# Antibody substitutions against a YlmC/YmxH family sporulation protein

This site on the YlmC/YmxH family sporulation protein from Eubacteriales posed a mixed chemical problem. Aliphatic side chains on its strands lay close to both acidic and basic groups, while glycine-containing loops exposed their backbone. An antibody Fv had to cover the nonpolar surface while accommodating the charges and hydrogen-bonding groups around it.

Target sequence: MLYSELRKKEVINTCDGSRLGNVVDLSFDAACGALEAIIVPGPGGGIFRPGNDILIPWKMIDKIGDDVILVHIQNIGGPAPRPGRHNRCGRV

Starting design: VH: QVQLVQSGAEVKKPGASVKVSCKAFGYGAIEYAIHWVRQAPGQGLEWVGWILLKYDLKNYAQKFQGRVTMTRDTSISTAYMELSRLRSDDTAVYYCARDEQYFSPFFIWGQGTMVTVSS VL: DIQMTQSPSSVSASVGDRVTIACRASESISNYLNWYQQRPGKAPQLLIYAASSLHSGVPSRFSGSGSGTDFTLTINSLQPEDFATYYCQQTYSSSWTFGGGTKLEIK

Predicted starting complex, target first:
């Protein structure tokens, strides 16, 4: 899947049905290339008010569909989960 | 500009089903979740569940699992809530309410639909 | 489900008084707490979101505070139109719950 295709999909939080917008960035492990997280706009975020972005760890992605990315986030606005250290590669 | 208009009052007997409609007008009519909340006479508010019309995504409160069904008709921007096996304690005003965005909770409520369940 | 406990269940006050209404969550909900006002015979209306942010058009005499499990709604200098029932609501979990309500009555 191309990043350009991923960015076209709307991110929906299955916890409350809220719209989180579209993917604006990715986080990956530079040592092994594993995708660690997608980044979406936060409250008041986006092209006109950057800096409120929300990191969504890969493990919180329930489904990447044709039109939508389903995620489950219970505490939006809390501390962003940190990606795993060097040994995240090959983990489930 | 944004508005939710609900169907009229219903009187039902125990064991029947009721289907309440909520038509959305204005921007984001199918793009934001429609929540259903009920209020028994003289009582507080109780969340029933939500439906997101654009993607037909839904989640029901545990209390209503197995009795509630939420459906949609996107061509008329309308959400439906059907409650089956009605009991007298299902007598309530049923509201639909629309979410907006992060930290932007229900600021748009429908007018409410009174459902009365009596023998 | 996260239980939301409001206190008091009712309060009598006079125009011009200051009133404080409490809401307690059974577990930490960060700042994901809303306050609603419901006048008799009307649908609820949003007052405060994210614990302390006033919704557009809400008078500045309303304020919210708290984080974690303990939250308060404060109304400074009560007006006649403020006599209503007030509800808190958590939006932290996927199963949204409301407090039992606090009825504010004229003394």
């Amino acid at each position: 899947m191309l990043y350009s295709e991923l960015r076209k999909k709307e991110v929906i939080n299955t916890c409350d049905g809220s719209r989180l917008g579209n993917v604006v960035d990715l986080s990956f492990d530079a040592a092994c290339g594993a995708l660690e997280a997608i980044i979406v706009p936060g409250p008041g975020g986006g092209i006109f008010r950057p800096g409120n972005d929300i990191l969504i760890p890969w493990k919180m992605i329930d489904k990447i569909g044709d039109d939508v990315i389903l995620v489950h986030i219970q505490n939006i606005g809390g501390p962003a989960p940190r990606p795993g250290r060097h040994n995240r590669c090959g983990r489930v | 500009q944004v508005q939710l208009v609900q169907s009229g009052a219903e009187v039902k007997k125990p064991g029947a089903s009721v289907k309440v409609s909520c038509k959305a007008f204005g921007y984001g009519a199918i793009e934001y979740a429609i929540h259903w909340v009920r209020q028994a006479p003289g009582q507080g508010l109780e969340w029933v569940g939500w439906i997101l019309l654009k993607y037909d995504l839904k989640n029901y409160a545990q209390k209503f699992q197995g009795r509630v069904t939420m459906t949609r008709d996107t061509s008329i921007s309308t959400a439906y809530m059907e409650l089956s096996r009605l009991r007298s304690d299902d007598t309530a005003v049923y509201y639909c309410a629309r979410d907006e965005q992060y930290f932007s909770p229900f600021f748009i409520w429908g007018q409410g639909t009174m459902v009365t369940v009596s023998s | 489900d996260i239980q939301m406990t409001q206190s008091p269940s009712s309060v009598s006050a006079s125009v011009g008084d200051r009133v404080t209404i409490a809401c307690r969550a059974s577990e930490s909900i960060s700042n994901y707490l809303n306050w609603y006002q419901q006048r008799p015979g009307k649908a609820p209306q949003l007052l405060i979101y994210a614990a302390s942010s006033l919704h557009s058009g809400v008078p500045s005499r309303f304020s919210g505070s708290g984080s974690g499990t303990d939250f308060t709604l404060t109304i400074n200098s009560l007006q006649p139109e403020d006599f209503a029932t007030y509800y808190c609501q958590q939006t932290y979990s996927s199963s949204w719950t409301f407090g039992g309500g606090t009825k504010l009555e004229i003394k």

Every structure and effect reported here came from computational prediction rather than measurement. Residues were numbered sequentially along each chain, without an antibody numbering scheme. Each step was compared with the working design, the best one up to that point.

## Step 1: heavy-chain Tyr32 to Glu and Tyr55 to Phe, light-chain Tyr92 to His

With these three substitutions, the antibody was predicted to bind far less avidly, and the starting design was kept.

Heavy-chain Tyr32 in CDR-H1 had hydrogen-bonded to target Arg19. Heavy-chain Tyr55 in CDR-H2 had hydrogen-bonded to target Glu10 while covering Ile12 and Val68, and light-chain Tyr92 in CDR-L3 had rested against target Asn75. The variant could not be placed reliably. Losing the tyrosine hydroxyls may have mattered, but no substitution could be singled out.

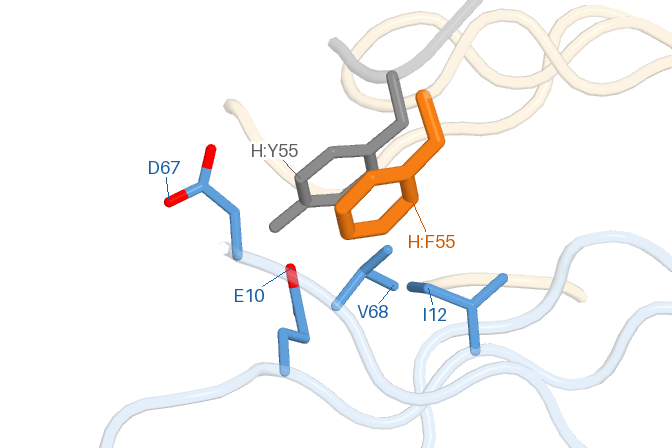
Heavy-chain Tyr55 to Phe, overlaid on the earlier pose, with the old side chain gray, the new one orange, and target Glu10, Ile12, Asp67 and Val68 blue. Throughout, dashed lines are the polar contacts of just the one model drawn; a bond that most other predictions lack is treated as absent in the text.

## Step 2: heavy-chain Tyr102 to Phe

In the Phe102 variant, the modelled interaction was weakened, so tyrosine stayed.

This CDR-H3 ring had lain among target Leu20, Pro41, Gly42, Pro43, Ile54 and Ile76, hydrogen-bonding to the Pro41 backbone. No dependable pose emerged for the variant. Since phenylalanine lacks only the hydroxyl, that group probably helped anchor the ring.

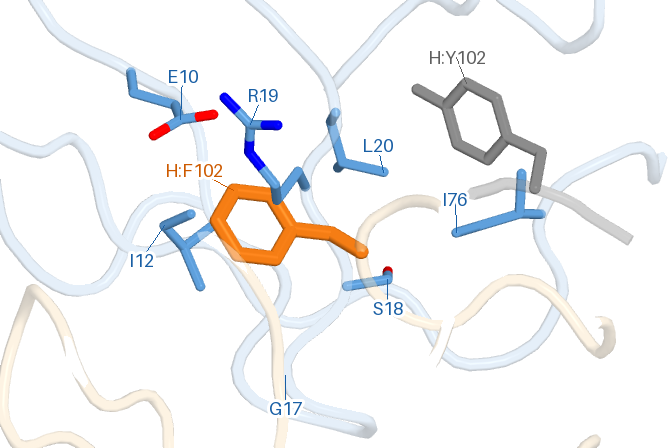
Heavy-chain Tyr102 to Phe, overlaid on the earlier pose, with target residues including Arg19, Leu20 and Ile76.

## Step 3: heavy-chain Trp50 to His

With the working design as the baseline, His50 sharply lowered predicted affinity and was discarded.

The CDR-H2 tryptophan had spread across target Thr14, Asp16 and Gly17. Glycine leaves the backbone accessible to a broad, flat ring, and the smaller, more polar histidine presumably covered it poorly, although the variant's placement was uncertain.

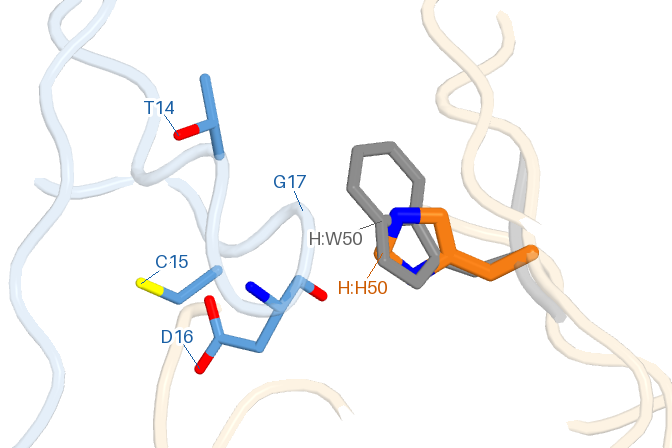
Heavy-chain Trp50 to His, overlaid on the earlier pose beside target Thr14 through Gly17.

## Step 4: heavy-chain Leu53 to Pro, Glu100 to Asp and Phe103 to Gly

Once these substitutions were adopted, the target was expected to be held more tightly, and the variant became the working design.

Heavy-chain positions 53 in CDR-H2 and 100 in CDR-H3 had no consistent target contact before or after. Heavy-chain Phe103 had leaned on target Pro43, which glycine only grazed. Elsewhere, heavy-chain Glu31 traded packing against target Arg19 for a salt bridge, and heavy-chain Gln101 formed a backbone-to-backbone hydrogen bond with target Gly44. Heavy-chain Tyr102 left target Gly42 and Pro43, while heavy-chain Lys54 approached the similarly charged target Arg19.

Proline restricts a backbone and glycine frees it, so the loops may have settled differently. The individual contributions were not separated.

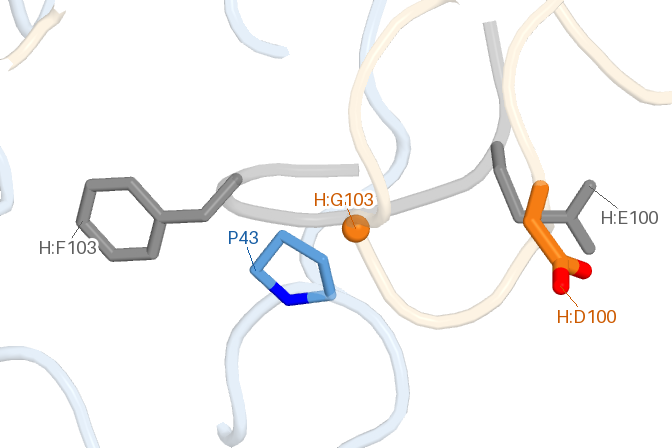
Heavy-chain Phe103 to Gly and Glu100 to Asp with target Pro43, the old binder overlaid on the new pose.

## Step 5: heavy-chain Lys54 to Trp and Tyr55 to Arg, light-chain Tyr92 to Ser

With this set, computed binding was much less avid, and none of it was kept.

Heavy-chain Lys54 had formed a salt bridge with target Glu10, the residue that heavy-chain Tyr55 also bonded while covering Ile12 and Val68. Light-chain Tyr92 had lain against target Asn75. The variant had no trustworthy pose. Removing the salt bridge and putting a charge over aliphatic side chains were both plausible costs.

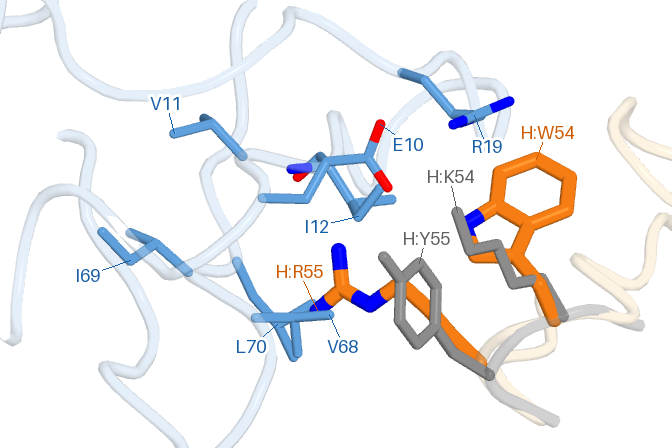
Heavy-chain Tyr55 to Arg and Lys54 to Trp, overlaid on the earlier pose, with target residues including Glu10, Ile12, Arg19 and Val68.

## Step 6: heavy-chain Asp99 to Gln

In the Gln99 variant, the predicted interaction was strengthened, and the substitution was carried forward.

Aspartate at this CDR-H3 position had made no lasting contact. Glutamine reached target Ser18 and hydrogen-bonded to the Arg19 backbone, and heavy-chain Lys54 and Tyr102 also settled against that arginine, the tyrosine adding a hydrogen bond. The heavy chain gave up the Glu31 salt bridge, the Gln101 bond to target Gly44 and the Leu57 contact with target Ile12. A longer, neutral side chain able to donate hydrogen bonds apparently suited this position better.

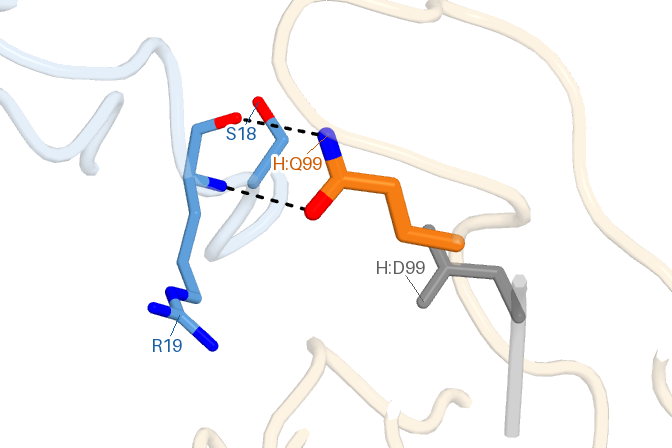
Heavy-chain Asp99 to Gln beside target Ser18 and Arg19.

## Step 7: heavy-chain Glu31 to Trp, light-chain Tyr92 to Arg and Ser94 to Leu

Relative to the working design, these substitutions greatly lowered modelled affinity and were dropped.

The backbone of heavy-chain Glu31 had bonded to target Arg19. In the light chain, Tyr92 had brushed target Gln74 and Ser94 had sat against target Cys15. Added bulk at positions 31 and 94 may have crowded the interface, but without a reliable pose the cause stayed open.

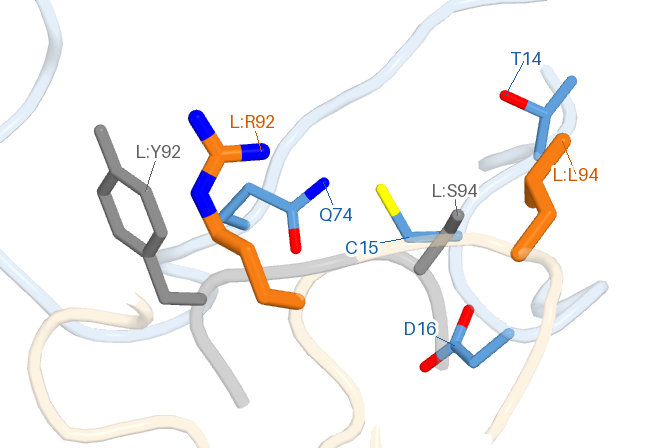
Light-chain Ser94 to Leu and Tyr92 to Arg with target Thr14, Cys15, Asp16 and Gln74.

## Step 8: heavy-chain Gln99 to Glu

Had Glu99 been adopted, the target would have been held more weakly, according to the prediction. Glutamine stayed.

The pose shifted, and glutamate only skimmed target Ser18 and Arg19, without glutamine's bond to the backbone. Heavy-chain Glu31 and Tyr32 gained polar contacts with target Arg19, while heavy-chain Lys54 lost its salt bridge to target Glu10. Glutamate matches glutamine in length, so the difference likely lay in its missing hydrogen-bond donor or its negative charge.

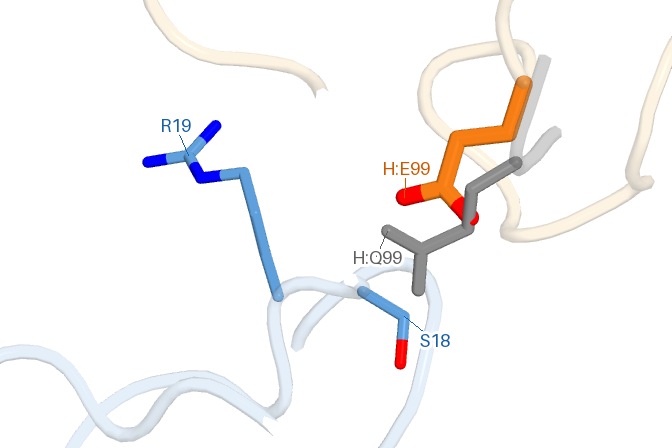
Heavy-chain Gln99 to Glu beside target Ser18 and Arg19.

## Step 9: light-chain Tyr32 to Trp

With Trp32, the antibody was expected to bind much as before, and tyrosine was retained.

Both rings at this CDR-L1 position lay against target Gln74 and Asn75, suggesting that either aromatic face could serve in this pose.

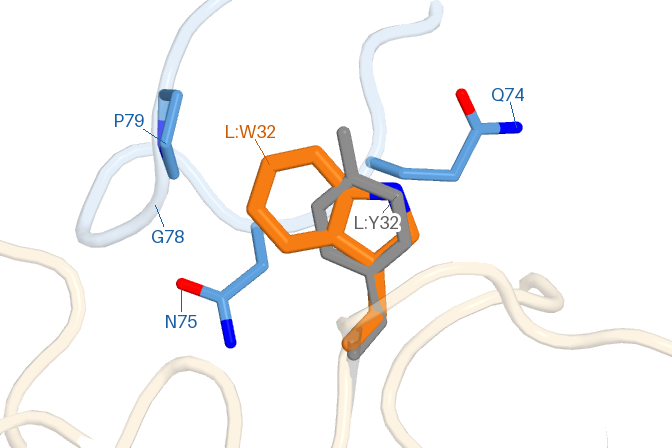
Light-chain Tyr32 to Trp with target Gln74, Asn75, Gly78 and Pro79.

## Step 10: heavy-chain Gln99 to Ala

In the Ala99 variant, the computed interaction was weakened, leaving the working design unchanged.

Alanine kept none of glutamine's contacts with target Ser18 and Arg19. Heavy-chain Tyr102 also left that arginine and heavy-chain Lys54 lost its salt bridge, although other contacts formed, including the heavy-chain Glu31 salt bridge. Because alanine is neutral too, glutamine's advantage seemed to involve its amide and reach, beyond the mere absence of charge.

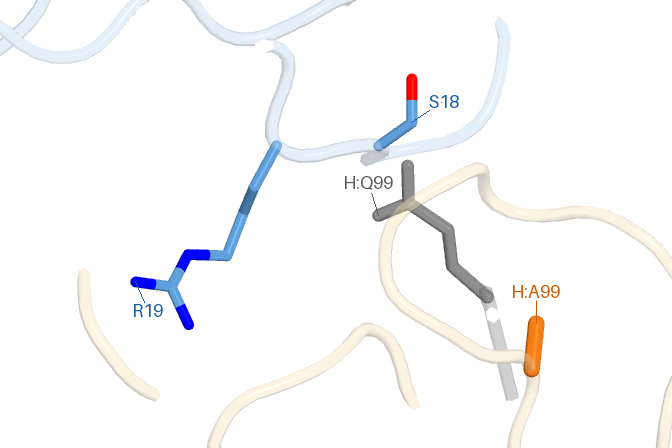
Heavy-chain Gln99 to Ala beside target Ser18 and Arg19.

## Step 11: heavy-chain Gln101 to Ser, light-chain Tyr92 to His and Ser94 to Trp

Against the working design, this combination lowered predicted affinity and was set aside.

Heavy-chain Gln101 had lightly touched target Arg19 and Gly44, whereas serine made no regular contact. Light-chain position 92 brushed target Gln74 with either ring. Light-chain Ser94 had fitted against target Cys15, but tryptophan merely grazed Thr14 and Cys15. The extra bulk brought no closer packing, though the loss could not be assigned to it alone.

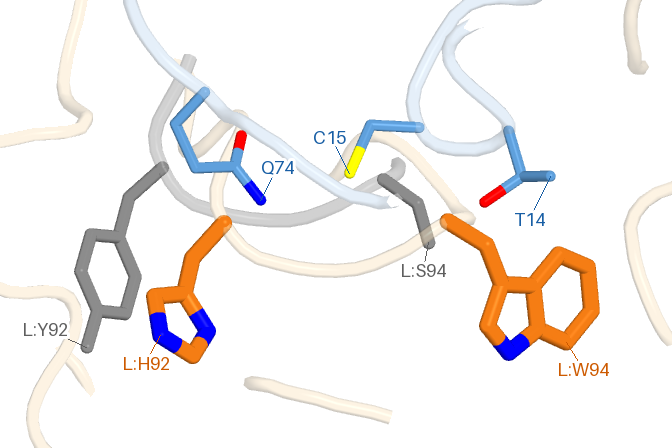
Light-chain Ser94 to Trp and Tyr92 to His with target Thr14, Cys15 and Gln74.

## Step 12: light-chain Ser95 to Pro

With Pro95 adopted, the target was predicted to be held more tightly, and this became the working design.

Neither residue at this CDR-L3 position consistently touched the target, yet the pose moved. In the heavy chain, Glu31 regained its salt bridge with target Arg19, Trp50 hydrogen-bonded to the target Thr14 backbone, and Leu57 returned to target Ile12. Heavy-chain Lys54 no longer rested on target Arg19, and heavy-chain Gln99 left target Ser18 and Arg19, bonding to Asp16 in this pose. Proline may have stiffened the loop in a favorable shape, an indirect effect that the contacts could not confirm.

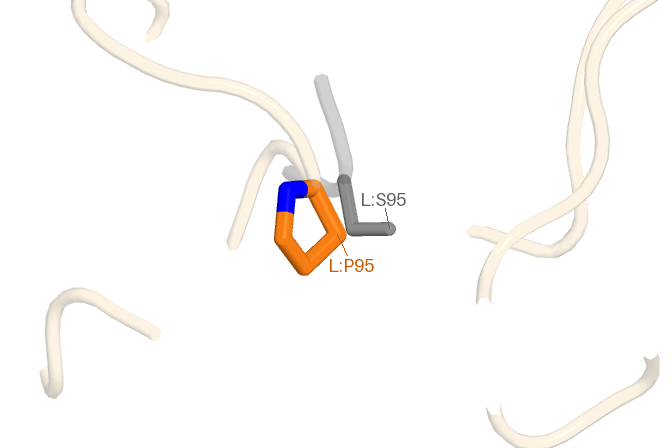
Light-chain Ser95 to Pro, with no target residue near enough to be drawn.

## Step 13: light-chain Tyr92 to Leu

With Leu92, modelled binding was about as avid as before, and tyrosine remained.

Tyrosine had rested on target Asn75 and hydrogen-bonded to it through both backbone and side chain. Leucine lay against target Gln74 instead, and light-chain Tyr32 lost its packing against target Gly77. The bonds to Asn75 therefore appeared replaceable.

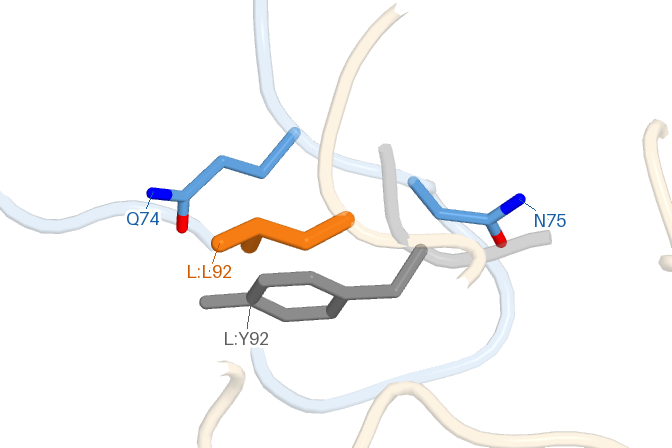
Light-chain Tyr92 to Leu beside target Gln74 and Asn75.

## Step 14: heavy-chain Leu52 to Tyr, light-chain Tyr92 to Phe and Ser93 to Lys

In this variant, the predicted interaction was severely weakened, and all three substitutions were rejected.

Heavy-chain Leu52 in CDR-H2 had touched target Ile12 and Arg19, whereas tyrosine touched Ile12 and Gly17. Light-chain Phe92 stayed on target Asn75 without the hydrogen bonds, and light-chain position 93 remained at the fringe of target Gln74. Among other changes, heavy-chain Glu31 lost its backbone bond to target Arg19 and neared the like charge of Glu10, while heavy-chain Trp50 lost its bond to target Thr14.

Since light-chain position 92 had tolerated leucine, the larger ring at heavy-chain position 52 was a reasonable suspect, though it was never tested alone.

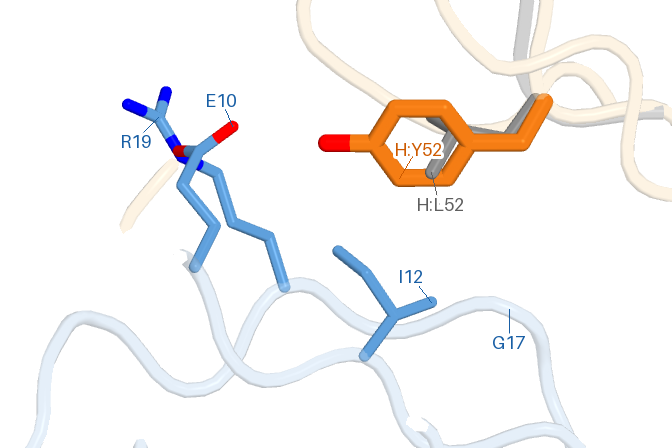
Heavy-chain Leu52 to Tyr among target Glu10, Ile12, Gly17 and Arg19.

## Step 15: heavy-chain Glu31 to Tyr

Compared with the working design, Tyr31 lowered computed affinity and was not kept.

The backbone hydrogen bond from this CDR-H1 position to target Arg19 survived, but ring packing replaced the salt bridge. Heavy-chain Tyr32 slipped off that arginine and heavy-chain Trp50 lost its bond to target Thr14, while heavy-chain Tyr102 gained contact with target Ile54 and Ile76. Charge pairing seemed to serve position 31 better than aromatic cover.

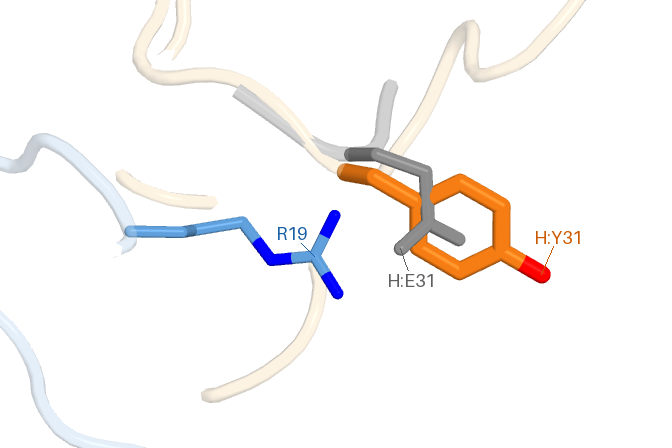
Heavy-chain Glu31 to Tyr beside target Arg19, the old binder overlaid on the new pose.

## Step 16: light-chain Trp96 to Gln

Had Gln96 been adopted, the predicted hold on the target would have been about equally tight. Tryptophan stayed.

The CDR-L3 indole had pressed against target Asp16, which glutamine scarcely reached, and light-chain Tyr92 gained contact with target Gln74. Either the indole contributed little or the new contact offset its loss.

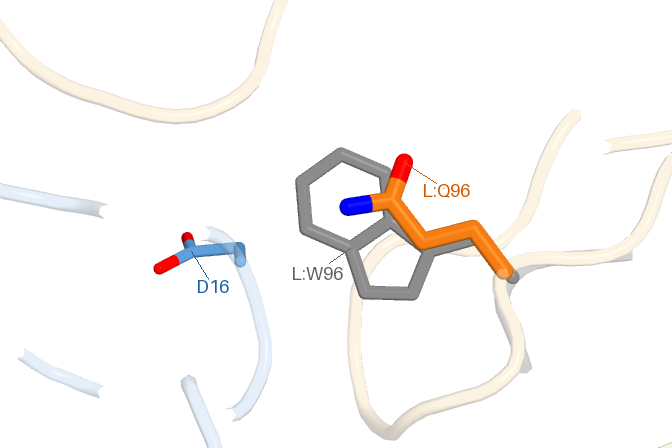
Light-chain Trp96 to Gln beside target Asp16.

## The resulting design

The best design was the one from step 12, carrying heavy-chain Leu53 to Pro, Asp99 to Gln, Glu100 to Asp and Phe103 to Gly, plus light-chain Ser95 to Pro. Its predicted binding was far better than that of the starting design, and its interface was modelled with moderate confidence.

Final design: VH: QVQLVQSGAEVKKPGASVKVSCKAFGYGAIEYAIHWVRQAPGQGLEWVGWILPKYDLKNYAQKFQGRVTMTRDTSISTAYMELSRLRSDDTAVYYCARQDQYGSPFFIWGQGTMVTVSS VL: DIQMTQSPSSVSASVGDRVTIACRASESISNYLNWYQQRPGKAPQLLIYAASSLHSGVPSRFSGSGSGTDFTLTINSLQPEDFATYYCQQTYSSPWTFGGGTKLEIK

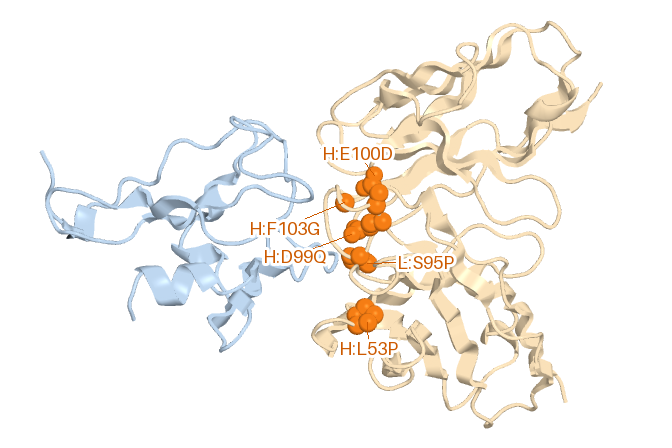
The final complex, with the target pale blue, the binder pale orange, and side chains that differ from the start as orange spheres.

## What the predictions favored for this target

The heavy chain carried most of the interface. Single substitutions there favored a broad aromatic at position 50 over target Thr14 to Gly17, an acid at 31 opposite target Arg19, and glutamine over aspartate, glutamate or alanine at 99. Tyrosine was preferred to phenylalanine at 102, at least in the starting design. Evidence from combined substitutions, and thus less certain, supported heavy-chain Leu52, Lys54 and Tyr55, which supplied nonpolar cover for target Ile12 and polar partners for target Glu10.

The light chain was more permissive, accepting tryptophan at 32, leucine at 92 and glutamine at 96, each on its own. Loop shape appeared to matter as well, since the predictions favored light-chain Pro95 and, as a group, heavy-chain Pro53, Asp100 and Gly103, all with little or no direct contact.

The predictions argued against histidine at heavy-chain position 50, an acid at 99 and giving up the charge at 31. Bulkier residues at heavy-chain position 52 or light-chain position 94 also called for caution, having appeared only in combinations predicted to bind more weakly.